# Mutating a minibinder against a bacterial YdhG-like domain-containing protein

Target sequence: MGRSRNTTDWTDASVDDFIAGQPSEKVRADSRALIELMSRITGEAPRMWGPTIVGFGSYHYRYASGREGDAPLAAFSPRRPELVIYVTPEALDAETMAGLGKHRATKACVYVKQLDDVNLDVLATLVERSISVAESTYPQDRS

Starting binder sequence: MKIELLKKEEGSAEFKVTFEGDTYIFDVDEDGVNAVVFDSGGIPVIIDIDDLISDPKFEDVKKYIEEIKKEVIESLR

In silico complex, binder last:
Amino acid sequence: MGRSRNTTDWTDASVDDFIAGQPSEKVRADSRALIELMSRITGEAPRMWGPTIVGFGSYHYRYASGREGDAPLAAFSPRRPELVIYVTPEALDAETMAGLGKHRATKACVYVKQLDDVNLDVLATLVERSISVAESTYPQDRS
Amino acid sequence: MKIELLKKEEGSAEFKVTFEGDTYIFDVDEDGVNAVVFDSGGIPVIIDIDDLISDPKFEDVKKYIEEIKKEVIESLR
Repeated sequence: MGRSRNTTDWTDASVDDFIAGQPSEKVRADSRALIELMSRITGEAPRMWGPTIVGFGSYHYRYASGREGDAPLAAFSPRRPELVIYVTPEALDAETMAGLGKHRATKACVYVKQLDDVNLDVLATLVERSISVAESTYPQDRS
Repeated sequence: MKIELLKKEEGSAEFKVTFEGDTYIFDVDEDGVNAVVFDSGGIPVIIDIDDLISDPKFEDVKKYIEEIKKEVIESLR
């Protein structure tokens, strides 16, 4: 282990099967709405990122430590009790977050109980900004 | 390796680990742990917590997660 390689990666598991396996129709419906939103913003079909995360698009990152790999441009996970939405902290400004609706935000991600609690236009803005931050931080040749 | 508690609330906690030039942020709640890694100039990348704690180098983090999770669950009483 000369360098850290403990990262999540893309899998070939079926996104449709993963969503169908979620325990409630509300979670399944919200997941489909997030797929529609994130696919529209990225122009990419959903793919599984590890066992529990649905990702869209890809970029390559390289840290000063030597850690590098691929990551989704946008992603979510339908975790209980809350949906987990992965946006970079740089996309989270106070004014936009005030308009999002009911949520919890950490240094890692944004959590929402259900999409009925949030303004989807504001959520789309956060996802778009998160993508912009990733692309400006890690410019890609032929993305 | 440095472990720092960032925030503790009813039902959740967040802590930071600095190790080998990378920063890790962990969100802990009653349902599990969400982890990301980044450096000072980068954006966070999602990590599978089970992959991370299976590495012997992260045994102290695994123990800390166990302790912090007990506190998180206790706060929900």

All structures and outcomes here are computed predictions, not laboratory measurements.

## Trial 1: Ile43 to Pro

Q: The starting binder is the first parent, the best design so far. Its loop residue Ile43 touches target Tyr59 and Ala134, and its backbone hydrogen-bonds to Tyr63. Is Ile43 to Pro predicted to weaken binding?

A: Not weaker, just equivalent, so the parent stays. Proline keeps those contacts and adds target Tyr138; its nonpolar ring seems an adequate substitute.

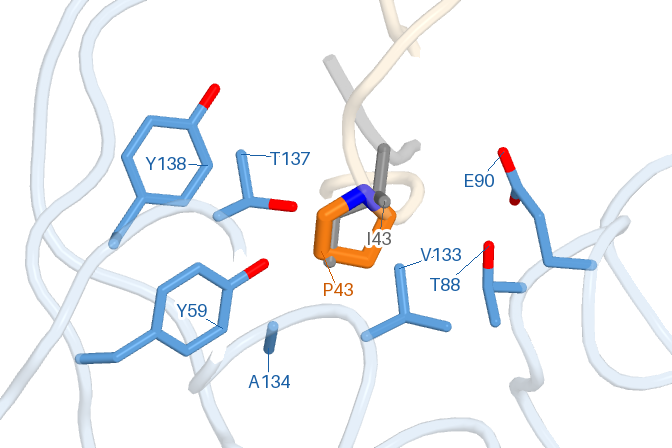
Ile43 to Pro near target Tyr59, Ala134 and Tyr138, with the old side chain gray, the new one orange and target residues blue. Each close-up shows one of several predicted models, with close polar atoms joined by dashes; the text follows the consensus of the predictions, so the two can differ.

## Trial 2: Ile43 to Gln

Q: Consider Ile43 to Gln, a polar replacement beside target Tyr59 and Ala134. Does it raise, lower or preserve predicted binding?

A: Preserves it, and the parent stays. Glutamine hydrogen-bonds to target Thr88 and lies against Val133 and Tyr138, perhaps offsetting the packing it gives up.

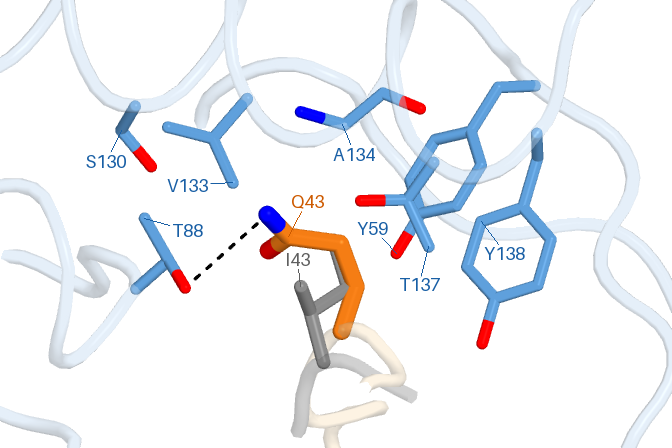
Ile43 to Gln near target Thr88, Val133 and Tyr138.

## Trial 3: Asn34 to Met

Q: Binder Asn34, on strand 4, hydrogen-bonds to target Tyr86. Which way does Asn34 to Met shift predicted affinity?

A: Neither way, and the parent stands. Methionine trades the bond for nonpolar contact with target Val84 and Cys109, apparently an even exchange.

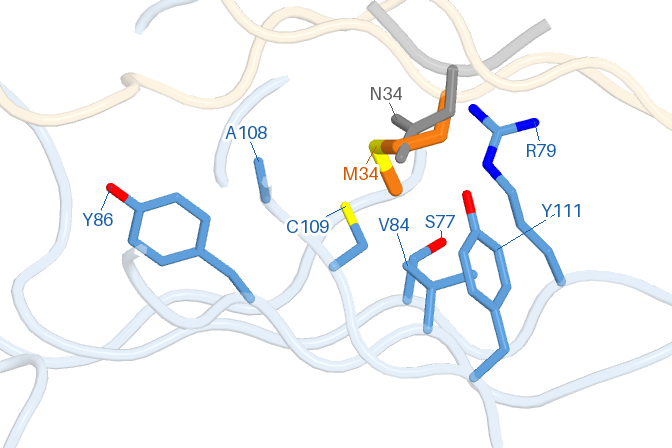
Asn34 to Met near target Val84, Tyr86 and Cys109.

## Trial 4: Ile46 to Pro, Asp48 to Glu

Q: In the binder's loop, Ile46 touches target Ile53 and Tyr86, and Asp48's backbone bonds to Thr8. Do Ile46 to Pro and Asp48 to Glu weaken predicted binding?

A: No, they strengthen it, giving a new parent. Pro46 keeps Tyr86 and gains a backbone hydrogen bond to target Trp49. The longer Glu48 reaches target Gly50 through Ile53, hydrogen-bonding to Thr52 and the backbone there. Better reach and a stiffer loop may both contribute.

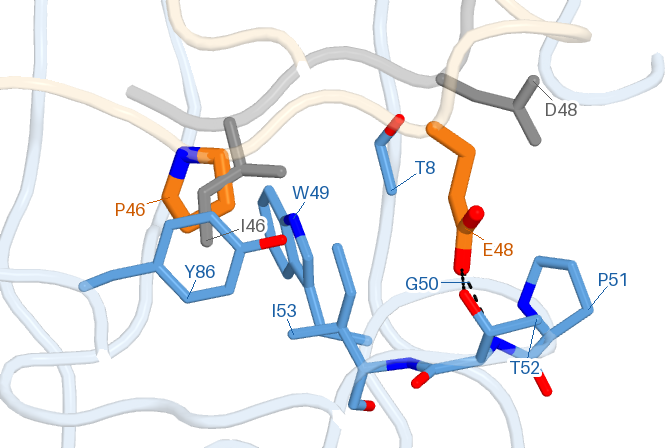
Ile46 to Pro and Asp48 to Glu near target Trp49, Thr52, Ile53 and Tyr86.

## Trial 5: Val45 to Thr, Asp51 to Ser, Leu52 to Met

Q: Binder loop residue Val45 touches target Trp49, Tyr61 and Ala71. On the binder's helix, Asp51 hydrogen-bonds to target Thr8 and Leu52 touches Asn6. What do Val45 to Thr, Asp51 to Ser and Leu52 to Met do to predicted binding?

A: They lower it and are dropped. Thr45 keeps only Ala71, Ser51 bonds to the backbone of target Thr7 instead, and Met52 has no lasting contact. Any of these changes could be responsible.

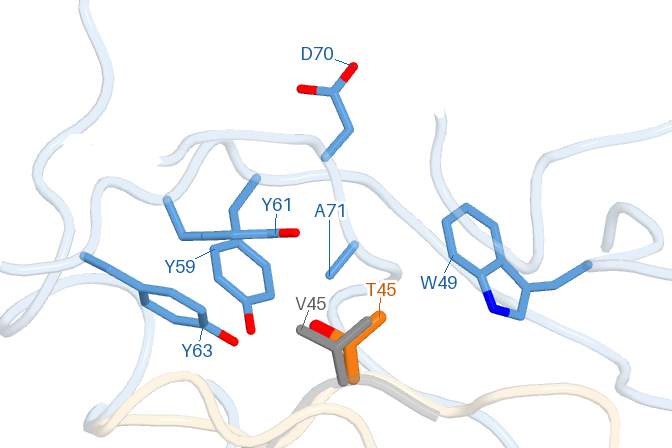
Val45 to Thr near target Trp49, Tyr61 and Ala71.

## Trial 6: Asn34 to Phe, Asp39 to Tyr, Ser54 to His

Q: Binder Asn34 hydrogen-bonds to target Tyr86 and Tyr111. Loop residue Asp39 lies along target Tyr61 to Tyr63 and bonds to Tyr138, while helical Ser54 grazes Arg5. Predict how Asn34 to Phe, Asp39 to Tyr and Ser54 to His shift affinity.

A: Affinity is likely unchanged, and the parent stays. Phe34 rests against target Arg79 and Tyr111, Tyr39 keeps only Tyr63, and His54 makes no stable contact. The binder shifts, and new packing by its Val37 against target Tyr86 and Ala108 may compensate.

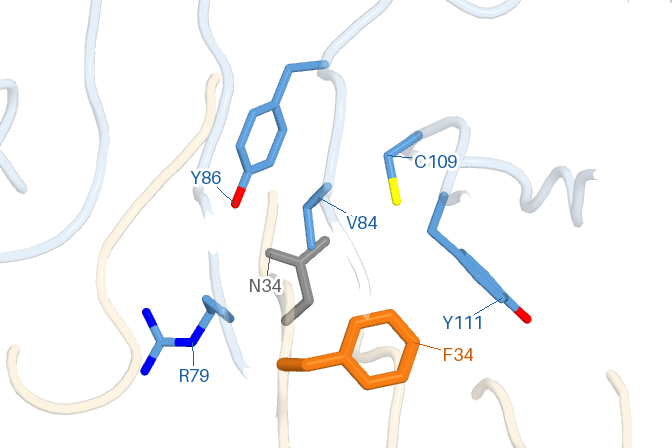
Asn34 to Phe near target Arg79, Tyr86 and Tyr111.

## Trial 7: Ala35 to Met, Pro44 to Lys

Q: Binder Ala35, on strand 4, has no regular target contact; loop residue Pro44 nestles against target Thr88, Pro89 and Ala108. Are Ala35 to Met and Pro44 to Lys expected to weaken binding?

A: Yes, greatly, and the parent stays. No reliable complex is predicted. Lysine may suit that largely nonpolar patch poorly, or methionine may crowd the binder's own fold.

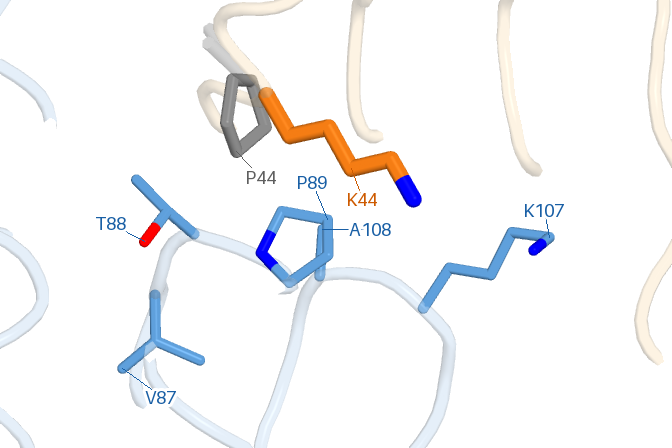
Pro44 to Lys, laid onto the parent's pose, near target Thr88, Pro89 and Ala108.

## Trial 8: Lys7 to Tyr, Tyr24 to Arg, Asp29 to Glu

Q: On the binder's sheet, Lys7 brushes target Ala105, Tyr24 hydrogen-bonds to Arg67, and Asp29 forms a salt bridge with Arg79. Consider Lys7 to Tyr, Tyr24 to Arg and Asp29 to Glu. Is predicted binding raised, lowered or preserved?

A: Preserved, so the parent remains. Tyr7 stays marginal, Arg24 puts a like charge near target Arg67, and Glu29 pairs with Arg104 instead. Added sheet contacts with target Thr106 through Ala108 may balance the repulsion.

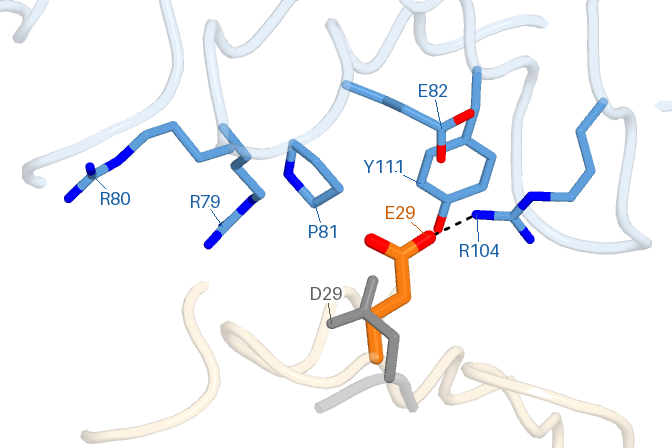
Asp29 to Glu near target Arg79, Glu82 and Arg104.

## Trial 9: Val37 to Trp, Pro46 to Glu

Q: Binder Val37, on strand 4, touches target Tyr63, while Pro46 contacts Trp49 and Tyr86. Which way do Val37 to Trp and Pro46 to Glu move predicted affinity?

A: Sharply downward; both are discarded. The model cannot place the binder with confidence. Tryptophan may be too bulky, or glutamate's charge unwelcome among aromatic rings.

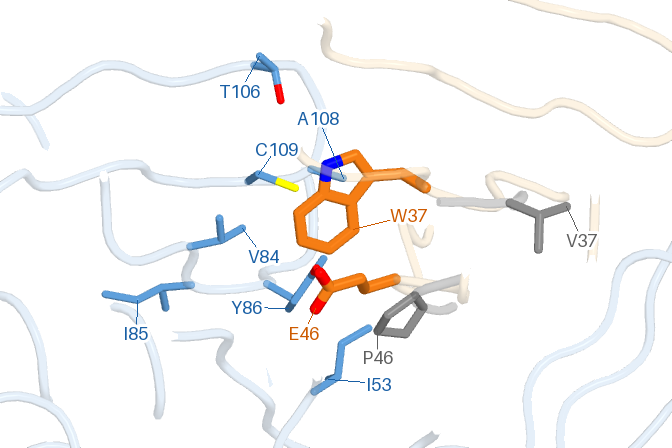
Val37 to Trp and Pro46 to Glu, laid onto the parent's pose, near target Ile53, Tyr86 and Ala108.

## Trial 10: Asp39 to Leu

Q: Binder Asp39 lies along target Tyr61, Arg62 and Tyr63 and hydrogen-bonds to Tyr138. Does Asp39 to Leu make a weaker predicted binder?

A: Yes, far weaker, with no dependable pose; the parent stays. Leucine's side chain cannot hydrogen-bond. Tyrosine, tolerated alongside other mutations in trial 6, also lost the Tyr138 bond, so polarity or shape may matter more than that bond itself.

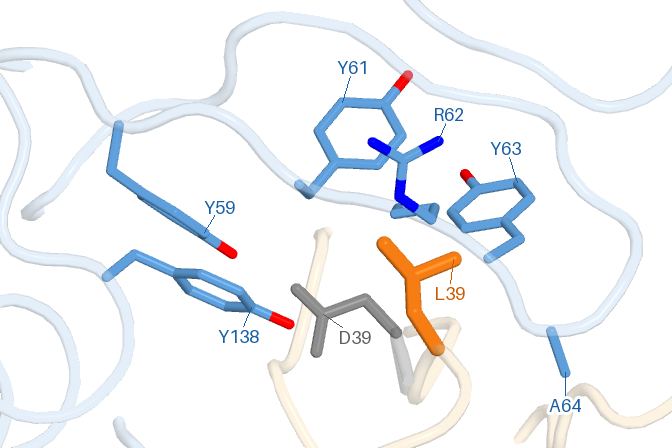
Asp39 to Leu, laid onto the parent's pose, near target Tyr61, Tyr63 and Tyr138.

## Trial 11: Ser40 to Pro

Q: Binder loop residue Ser40 hydrogen-bonds to the backbone of target Arg62. Does Ser40 to Pro raise, lower or preserve predicted binding?

A: Raises it, and this becomes the parent. Proline loses the bonding and only skims target Glu90, Thr137 and Tyr138, so its contacts do not explain the gain. It may hold the loop in a favorable shape.

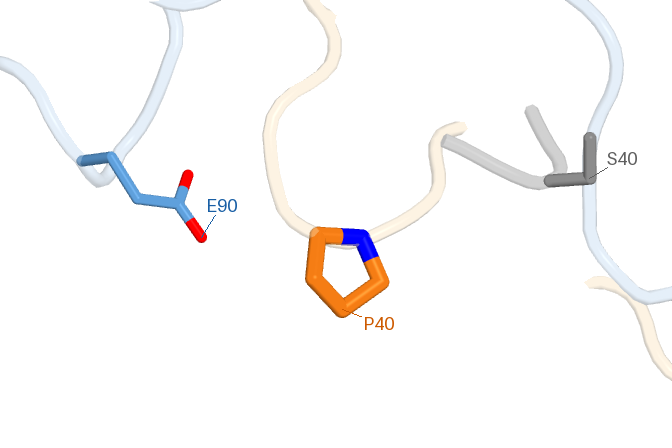
Ser40 to Pro near target Glu90, with the old binder laid onto the new pose.

## Trial 12: Lys16 to Gln, Asp31 to Tyr, Val45 to Thr

Q: Binder Lys16, on strand 2, has no persistent target contact. In the loops, Asp31 touches target Arg80, and Val45 touches Tyr61 and Ala71. Predict how Lys16 to Gln, Asp31 to Tyr and Val45 to Thr shift affinity.

A: Upward; affinity likely rises, and all three enter the parent. Gln16 hydrogen-bonds to target Lys107, which lysine would tend to repel. Tyr31 covers target Arg80 and Pro81, and Thr45 bonds to Tyr63. Thr45 also appeared in trial 5, so its own effect is unresolved.

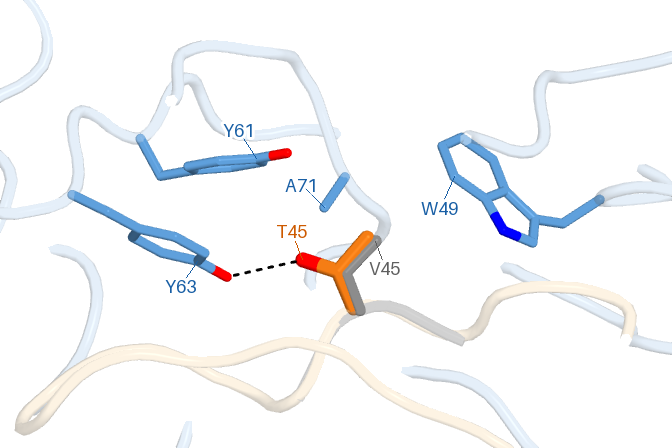
Val45 to Thr near target Tyr61, Tyr63 and Ala71.

## Trial 13: Asp39 to Leu, Ile43 to Val

Q: Binder Asp39 now touches target Tyr63 and bonds to Ala64's backbone, while Ile43 sits among Tyr59, Leu73, Ser130 and Ala134. Do Asp39 to Leu and Ile43 to Val weaken predicted binding?

A: Yes, and the parent stays. Leu39 moves to target Tyr59, Tyr61 and Tyr138, and Val43 to Ala134, Thr137 and Tyr138. Trial 10 makes leucine suspect, but valine's retreat from its pocket may contribute.

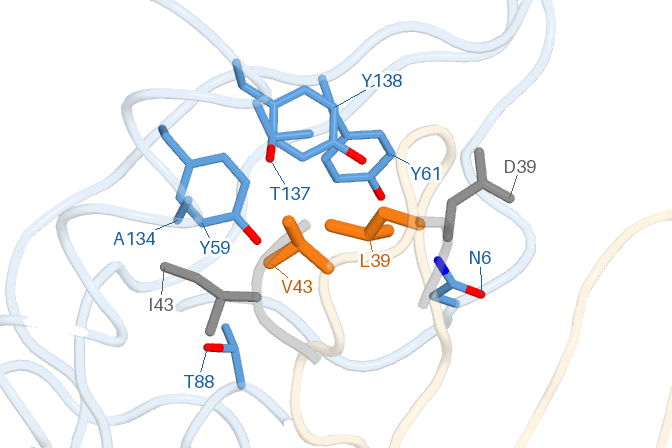
Asp39 to Leu and Ile43 to Val near target Tyr59, Tyr61 and Tyr138, with the old binder laid onto the new pose.

## Trial 14: Ile43 to Val, Asp51 to Glu

Q: Binder Ile43 occupies the pocket by target Tyr59 and Leu73; Asp51 touches Thr7 and hydrogen-bonds to Thr8. Consider Ile43 to Val with Asp51 to Glu. What happens to predicted binding?

A: It falls, and neither is kept. Glu51 retains Thr8 but loses Thr7, and Val43 again leaves Tyr59 and Leu73. Valine may fit this parent's pocket poorly, though it is never tested alone.

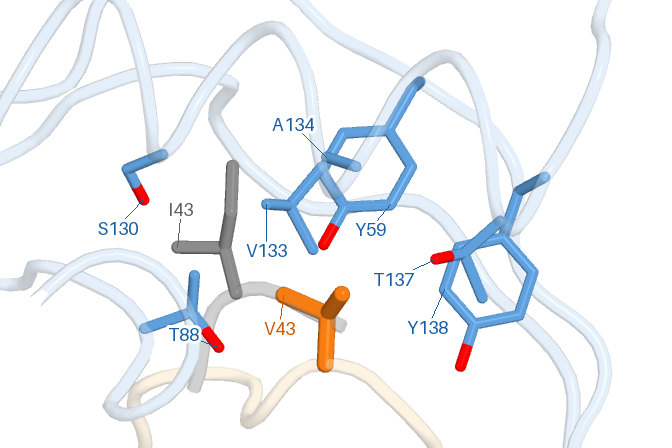
Ile43 to Val near target Tyr59, Ala134 and Tyr138.

## Trial 15: Asp27 to Ile, Phe38 to Ile

Q: Binder Asp27, on strand 3, forms a salt bridge with target Arg104 and touches Thr106 and Tyr111. Loop residue Phe38 rests on target Pro89 and Ala108. Which way do Asp27 to Ile and Phe38 to Ile shift predicted affinity?

A: Downward, so the parent stands. Ile27 keeps the packing but loses the salt bridge, and the smaller Ile38 touches only target Lys107. Either loss could account for the drop.

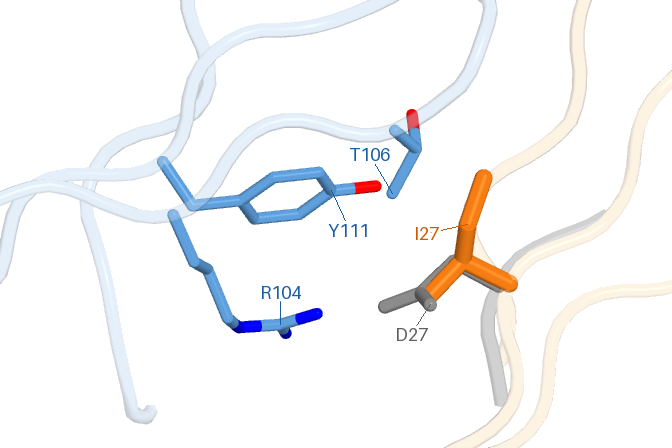
Asp27 to Ile near target Arg104, Thr106 and Tyr111.

## Trial 16: Glu9 to Pro, Glu14 to Arg, Pro46 to Arg

Q: On the binder's sheet, Glu9 grazes target Arg104, and Glu14 touches Thr106 and bonds to Lys107's backbone. Pro46 lies against target Trp49, Ile53 and Tyr86. Are Glu9 to Pro, Glu14 to Arg and Pro46 to Arg predicted to weaken binding?

A: Yes, severely, and the parent stays. The binder docks differently: Pro9 and Arg14 hold no steady contacts, and Arg46's backbone bonds to target Thr7. A disrupted strand, repulsion near target Lys107 and charge in a hydrophobic site are all plausible causes.

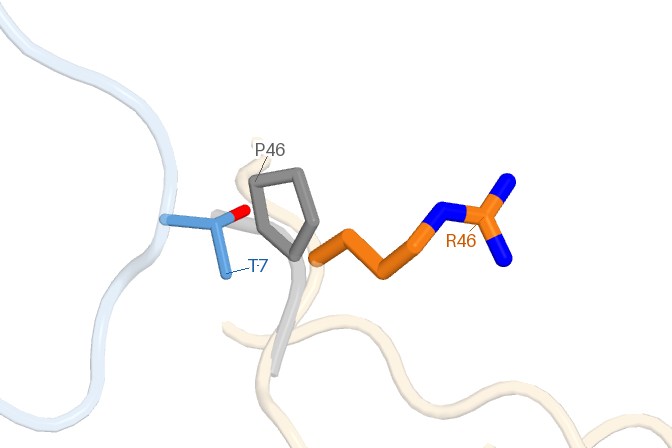
Pro46 to Arg near target Thr7, with the old binder laid onto the new pose.

## The final design

The best design comes from trial 12 and is predicted to bind far better than the start, with a confidently modelled interface. It carries Lys16 to Gln, Asp31 to Tyr, Ser40 to Pro, Val45 to Thr, Ile46 to Pro and Asp48 to Glu.

Final sequence: MKIELLKKEEGSAEFQVTFEGDTYIFDVDEYGVNAVVFDPGGIPTPIEIDDLISDPKFEDVKKYIEEIKKEVIESLR

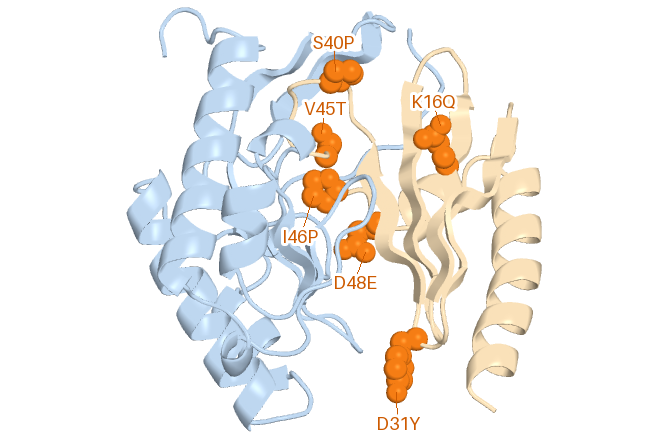
The final complex, with the target pale blue, the binder pale orange and side chains that differ from the start as orange spheres.

## What this target wants

The predictions favor a proline-rich binder loop with well-fitted nonpolar contacts: Phe38 and Pro44 against target Pro89 and Ala108, Ile43 by Tyr59 and Leu73, and Pro46 against Trp49, Ile53 and Tyr86. Binder Pro40 helps with little direct contact.

Around this, they favor polar or acidic binder residues: Asp39 near target Ala64, Glu48 at Thr52, Asp51 at Thr8, Asp27 at Arg104, and Glu14 and Gln16 by Lys107. Binder position 34 accepts polar or nonpolar side chains, as 43 does in the starting design.

The clearest thing to avoid is leucine at binder position 39. Charges at 44 or 46, tryptophan at 37 and valine at 43 also look risky, though each is tested only alongside other mutations.